The starting design was a 72-residue minibinder that lay against a reductase from Lentilactobacillus senioris, mainly along the binder's second helix. A structure prediction model produced every structure and binding outcome here; none was measured.

Target sequence: MLYQYRKDYEKVTMGLLSLIDSLDNMDLVEQQLNWYVENDDHHLWLYRDPNNNWTGLVGTEERQGQLLIHQIICTPGEHKQNTYNQMLNELNEAYPKLKIVASLANRRICLEWENQLRE

Starting binder: DKSARARKKRKKIILKLLEIYYDIIYEAKLRLYRKAEEDDDDDDSTISSSFYIAIKKAQFELDWLYNDIENQ

Structure prediction before any mutation:
Amino acid sequence: MLYQYRKDYEKVTMGLLSLIDSLDNMDLVEQQLNWYVENDDHHLWLYRDPNNNWTGLVGTEERQGQLLIHQIICTPGEHKQNTYNQMLNELNEAYPKLKIVASLANRRICLEWENQLRE
Amino acid sequence: DKSARARKKRKKIILKLLEIYYDIIYEAKLRLYRKAEEDDDDDDSTISSSFYIAIKKAQFELDWLYNDIENQ
Repeated sequence: MLYQYRKDYEKVTMGLLSLIDSLDNMDLVEQQLNWYVENDDHHLWLYRDPNNNWTGLVGTEERQGQLLIHQIICTPGEHKQNTYNQMLNELNEAYPKLKIVASLANRRICLEWENQLRE
Repeated sequence: DKSARARKKRKKIILKLLEIYYDIIYEAKLRLYRKAEEDDDDDDSTISSSFYIAIKKAQFELDWLYNDIENQ
């Protein structure tokens, strides 16, 4: 289940952000988190799995009716695309007036999610 | 057909921008390696942070450029 970022989630959020390869120290992680918090058009959501573990994060930016996925990550494990699909389903429900669009880095994750919607 | 041509032109632009982006990351990595060797000190994380954040911000703007090209 997705939860919108709150200050209470700061430690777990920084842990999930640190899974992103380009954020390889805590100063980078903190600055990335601040980027999401500093603007109302930036949206950061955490994913909690059915076992109550924090296993995913999706970071987005809203422009002109579009919600662009800048970062989507989940913890190592089996069936990562199932987790991404669930995260994107819930994100789409949270922003019913916005169209989710992919970045280059995330295009395959988002394409597989879109294909799942047609099934 | 006109729309197939436009898609091919957009892909060319995206690949060019990706090459520029990778070149920026490669140069930043080389500077980090050179700095670590010279100082023999591990307090170069601040310089690393500045370069990575600038690159990340540029990547986020390139994300929008990629999307704009793909949706036109």

Binder Y52 and I53 rested on target L28 and Q31, while binder F60 sat among target Q32, W35, H70 and Q71. Binder W64 lay across the target's strands, and at the far end binder Y66 met target S103, L104 and R107.

## Trial 1: Positions 18, 49 and 52

Changing L to M at position 18, S to D at 49 and Y to F at 52 left expected binding about the same, and the starting design remained the current lead. Binder M18 made fuller contact with target L104, and binder F52 kept the tyrosine's contact with target L28. Binder D49, however, brought a negative charge near target D27, so gains and costs may have cancelled.

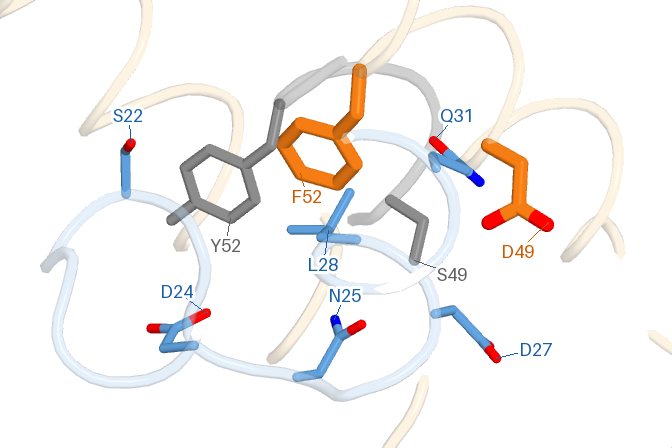
S49D and Y52F near target D27, L28 and Q31, with old side chains gray, new ones orange and target residues blue. Each close-up shows one of several predicted models, with close polar atoms joined by dashes; some don't hold up in repeat predictions, and the text doesn't count them.

## Trial 2: Positions 49 and 64

With S to N at position 49 and W to D at 64, the design was expected to be a far weaker binder and could not be placed reliably. Binder W64 had covered target E61, E62, R63, Q66 and L68, hydrogen-bonding to that E61. A small acid probably suits this broad, partly acidic patch poorly, although the substitution was not tested alone.

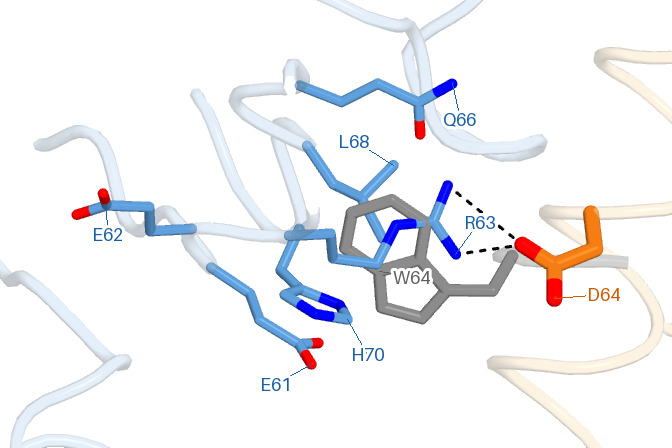
W64D beside target E61, E62, R63, Q66 and L68.

## Trial 3: Position 56

K to R at position 56 gave a design expected to be a stronger binder, and it became the current lead. The lysine had hydrogen-bonded to target S22; the arginine instead bonded to target Q32 and lay against W35. Its flat guanidinium group plausibly suits an amide and an aromatic ring together. Binder D63 also traded its hydrogen bond with target H70 for one with the backbone of target L104.

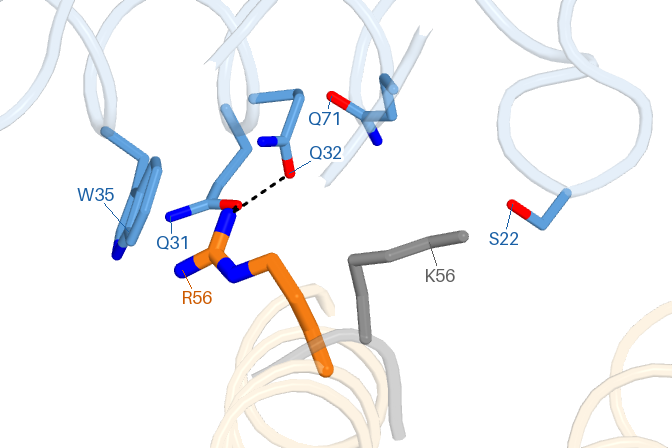
K56R with target S22, Q31, Q32 and W35.

## Trial 4: Positions 60 and 70

A far weaker binder was expected from F to W at position 60 with E to T at 70. The tryptophan kept the contacts with target W35 and H70 and added Q32, but binder D63 and W64 lost some packing, perhaps displaced by its bulk. The threonine gave up a salt bridge to target R107. Either substitution could have been responsible.

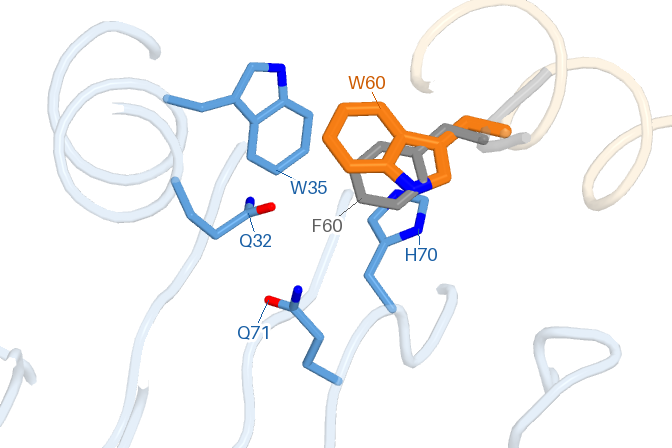
F60W among target Q32, W35, H70 and Q71.

## Trial 5: Positions 26, 52 and 68

The combination of Y to F at position 26, Y to V at 52 and D to E at 68 was expected to be a weaker binder. Binder V52 still reached target L28, while the other two positions lost only glancing contacts with target D21 and Q66. These small differences did not clearly explain the result.

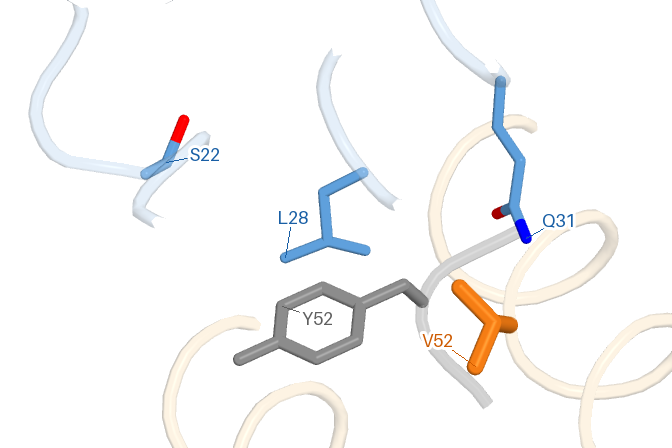
Y52V near target S22, L28 and Q31.

## Trial 6: Position 60

F to M at position 60 yielded what was expected to be a weaker binder. Methionine still touched target W35 and H70, but binder R56 lost its contact with that tryptophan. A flexible chain may fit between these rings less well than a rigid phenyl group.

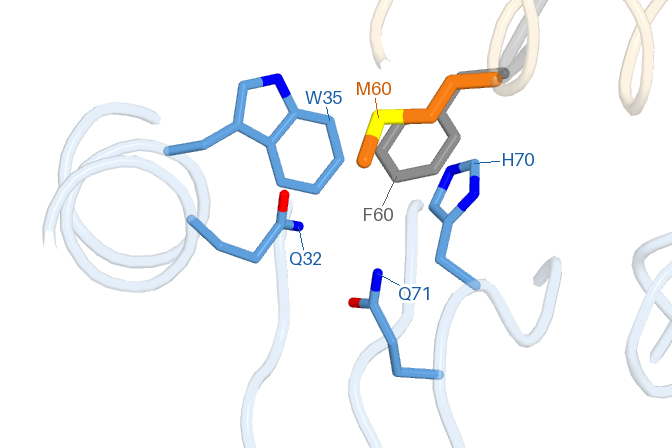
F60M beside target W35 and H70.

## Trial 7: Positions 33 and 37

After Y to L at position 33 and E to K at 37, the design was expected to be a stronger binder and took over as the current lead. Binder Y33 had hydrogen-bonded to target D24, whereas the leucine settled against target S22. Binder K37 formed a salt bridge with target D24, where the glutamate had made no lasting contact. The charge reversal made sense beside an acidic loop, but its share of the gain was not isolated.

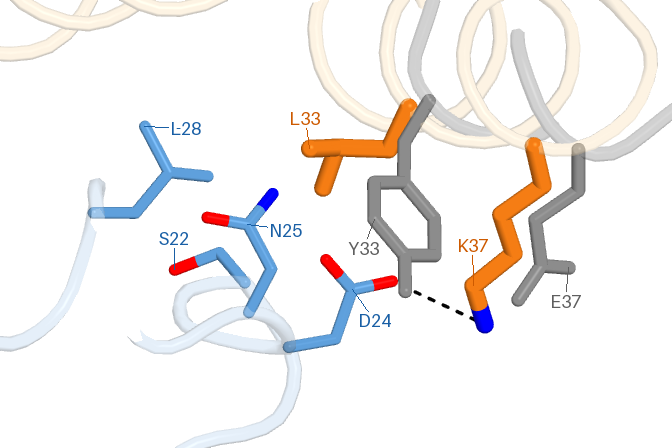
Y33L and E37K near target S22, D24 and N25.

## Trial 8: Positions 36 and 57

A to L at position 36 with K to H at 57 was expected to bind about as well as the current lead, and was not kept. Neither original residue had engaged the target. Binder L36 grazed target N25 and L28, and binder H57 met target W35. Binder R56 lost that same tryptophan, possibly offsetting the gain.

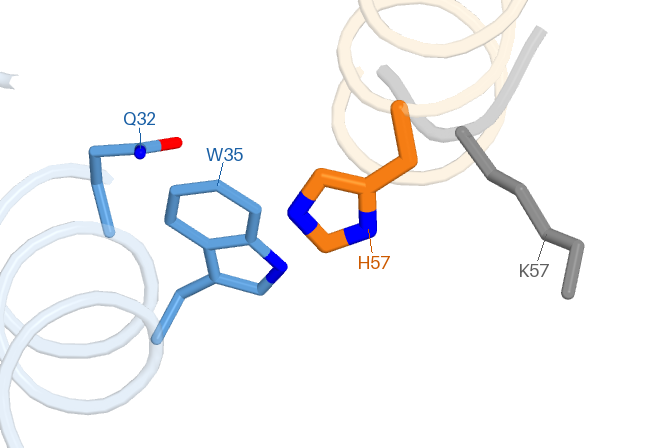
K57H near target Q32 and W35.

## Trial 9: Positions 45 and 67

Substituting S to R at position 45 and N to A at 67 produced a design expected to be a weaker binder. Position 45 stayed clear of the target. Binder A67 retained contact with target V101 but could not replace the asparagine's hydrogen bond to target Q66. Binder R56 also lost its bond to target Q32, and binder D63 switched from target L104 back to H70, suggesting a wider shift.

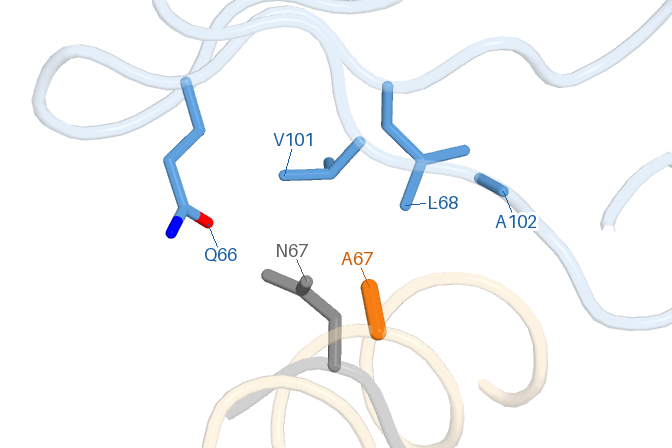
N67A with target Q66, L68 and V101.

## Trial 10: Position 57

On its own, K to H at position 57 was expected to make a weaker binder. Neither side chain held a contact with the target, so the interface offered no explanation. Comparison with trial 8 suggested that binder L36 had compensated there.

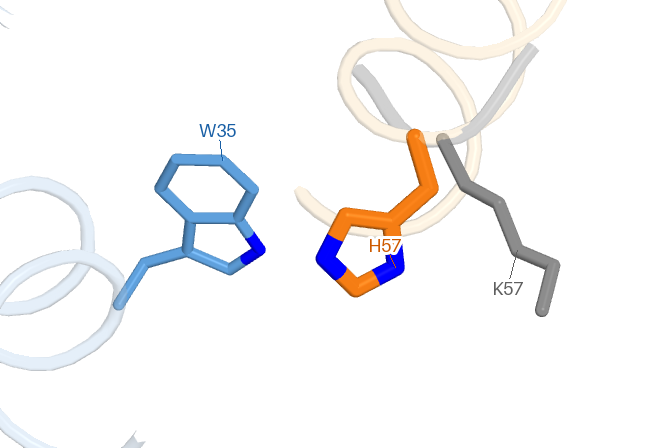
K57H and target W35.

## Trial 11: Position 56

The expectation for R to L at position 56 was a weaker binder. In the current lead, the arginine hydrogen-bonded to target Q31 and Q32 and leaned on W35. Leucine merely brushed target S22, L23 and Q32, presumably lacking both the reach and the hydrogen-bond donors for this site.

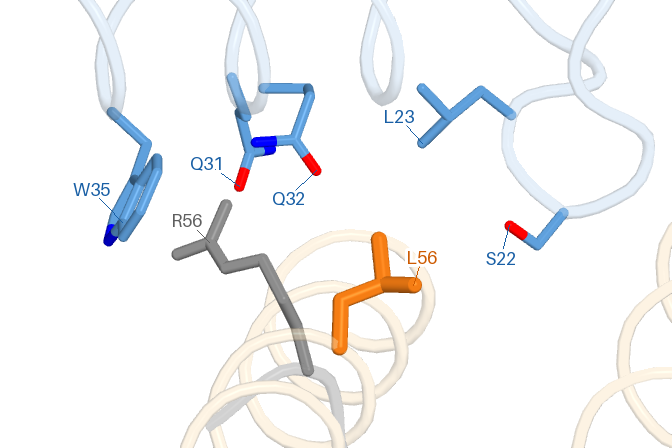
R56L among target S22, L23, Q31, Q32 and W35.

## Trial 12: Positions 22 and 61

Y to W at position 22 with E to I at 61 was expected to be a far weaker binder, and no dependable binding arrangement emerged. Binder Y22 had rested against target L104, and binder E61 had formed a salt bridge with target R63. Isoleucine cannot supply that charge, and tryptophan may have crowded the leucine; the two effects could not be separated.

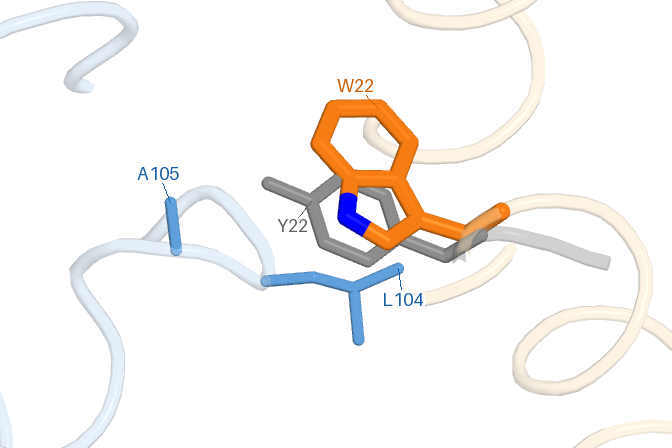
Y22W, overlaid on the earlier design's pose, beside target L104 and A105.

## Trial 13: Positions 36 and 52

Pairing A to L at position 36 with Y to I at 52 gave a design expected to be a stronger binder, the new current lead. Binder L36 lightly touched target N25. Binder I52 gave up the tyrosine's contact with target L23 and hydrogen bond to Q32, but stayed on target L28, where binder I53 joined it. A snugger hydrophobic cluster may have helped, as may a new hydrogen bond from binder Y66 to target R107.

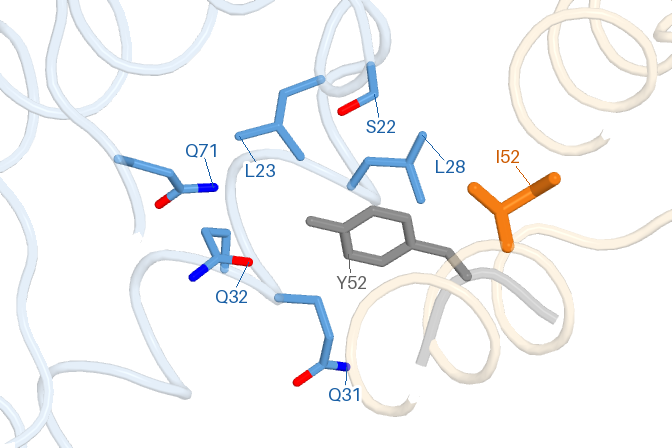
Y52I near target L23, L28 and Q32.

## Trial 14: Positions 26, 39 and 57

A stronger binder was expected from Y to E at position 26, D to S at 39 and K to H at 57, and all three were carried forward. Binder E26 lost the tyrosine's faint contact with target D21, and position 39 remained off the interface. Binder H57 lay against target W35, which the lysine had only skimmed, and binder L36 settled onto target N25. Given trial 10, any benefit from histidine probably depended on its surroundings.

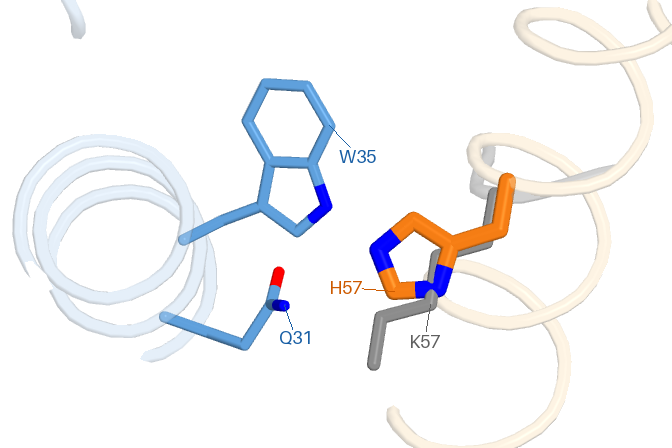
K57H beside target Q31 and W35.

## Trial 15: Positions 56, 61 and 70

With R to K at position 56, E to P at 61 and E to Q at 70, the result was expected to be a far weaker binder. The lysine left target Q31 and Q32 for S22 and L23, and the salt bridges from the two glutamates to target R63 and R107 disappeared. Proline may also have distorted the helix, so no single cause stood out.

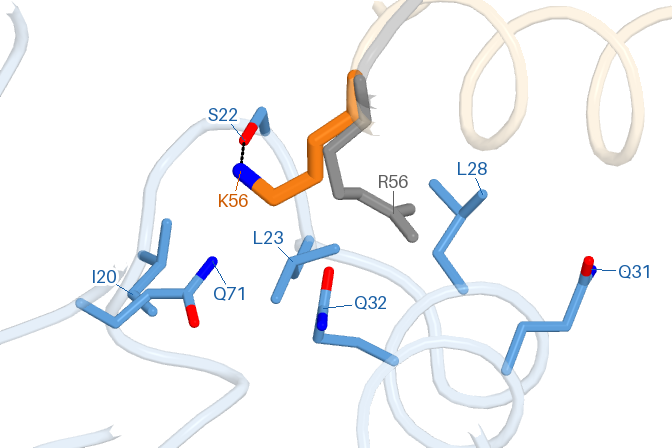
R56K among target S22, L23, Q31 and Q32.

## Trial 16: Positions 19, 52 and 63

E to D at position 19, I to V at 52 and D to R at 63 were together expected to make a far weaker binder, whose position on the target was uncertain. Binder E19 had paired with target R107, and binder I52 had touched target L28; both replacements were shorter. Binder D63 had nestled against target L68 and S103 while hydrogen-bonding to the L104 backbone, a role a long, positive arginine seemed unlikely to fill.

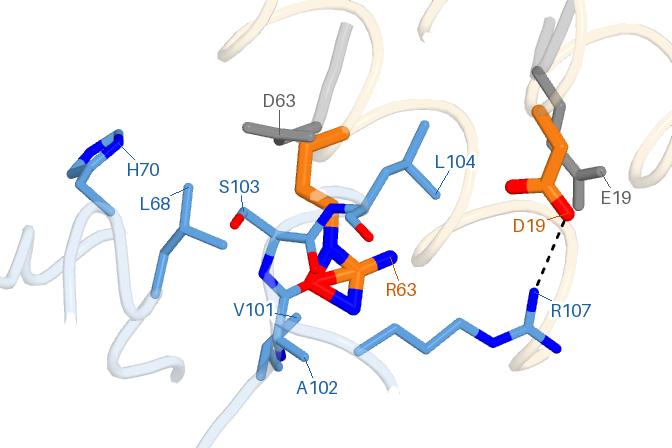
D63R and E19D near target L68, S103, L104 and R107.

## Trial 17: Position 60

F to A at position 60 left a design expected to be a weaker binder. The phenyl ring had contacted target Q32, W35 and H70, whereas alanine only just reached H70. Binder R56 also exchanged its bond to target Q31 for one to S22. As with methionine, the result suggested that this site favors a ring.

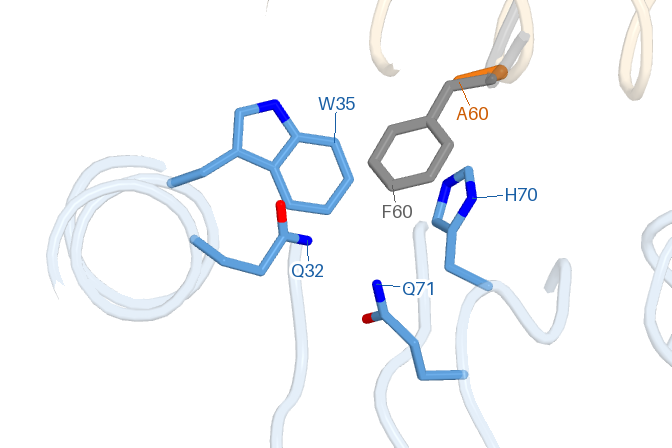
F60A with target Q32, W35 and H70.

## What the target wants

The best design came from trial 14 and combined the substitutions of trials 3, 7, 13 and 14. It had a confidently modelled interface and was expected to be a far stronger binder than the start.

Final binder: DKSARARKKRKKIILKLLEIYYDIIEEAKLRLLRKLKESDDDDDSTISSSFIIAIRHAQFELDWLYNDIENQ

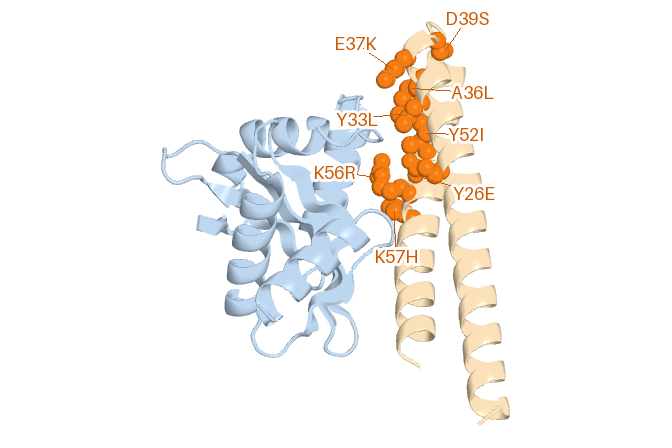
The final complex, with the target pale blue, the binder pale orange and side chains that differ from the start as orange spheres.

Single substitutions gave the clearest evidence: the predictions favor arginine at binder position 56, bonding to target Q31 and Q32, and phenylalanine at 60, against target W35 and H70. They disfavor lysine or leucine at 56, and methionine or alanine at 60. Histidine at 57 appeared in a gain only alongside other changes.

Less directly, the predictions favor a broad aromatic at binder position 64 over the target's strands, isoleucines at 52 and 53 around target L28, and leucines at 33 and 36 along the target's S22 to N25 loop. They also favor keeping binder Y22 and Y66 by target L104, binder D63 at that residue's backbone, and binder N67 by target Q66.

Around this core, the favored charges complement the target: binder K37 for target D24, binder E61 for target R63, and binder E19 and E70 for target R107. The predictions argue against breaking those pairs, putting proline in the binding helix, or placing an acid at position 64, though each was tested only with other substitutions.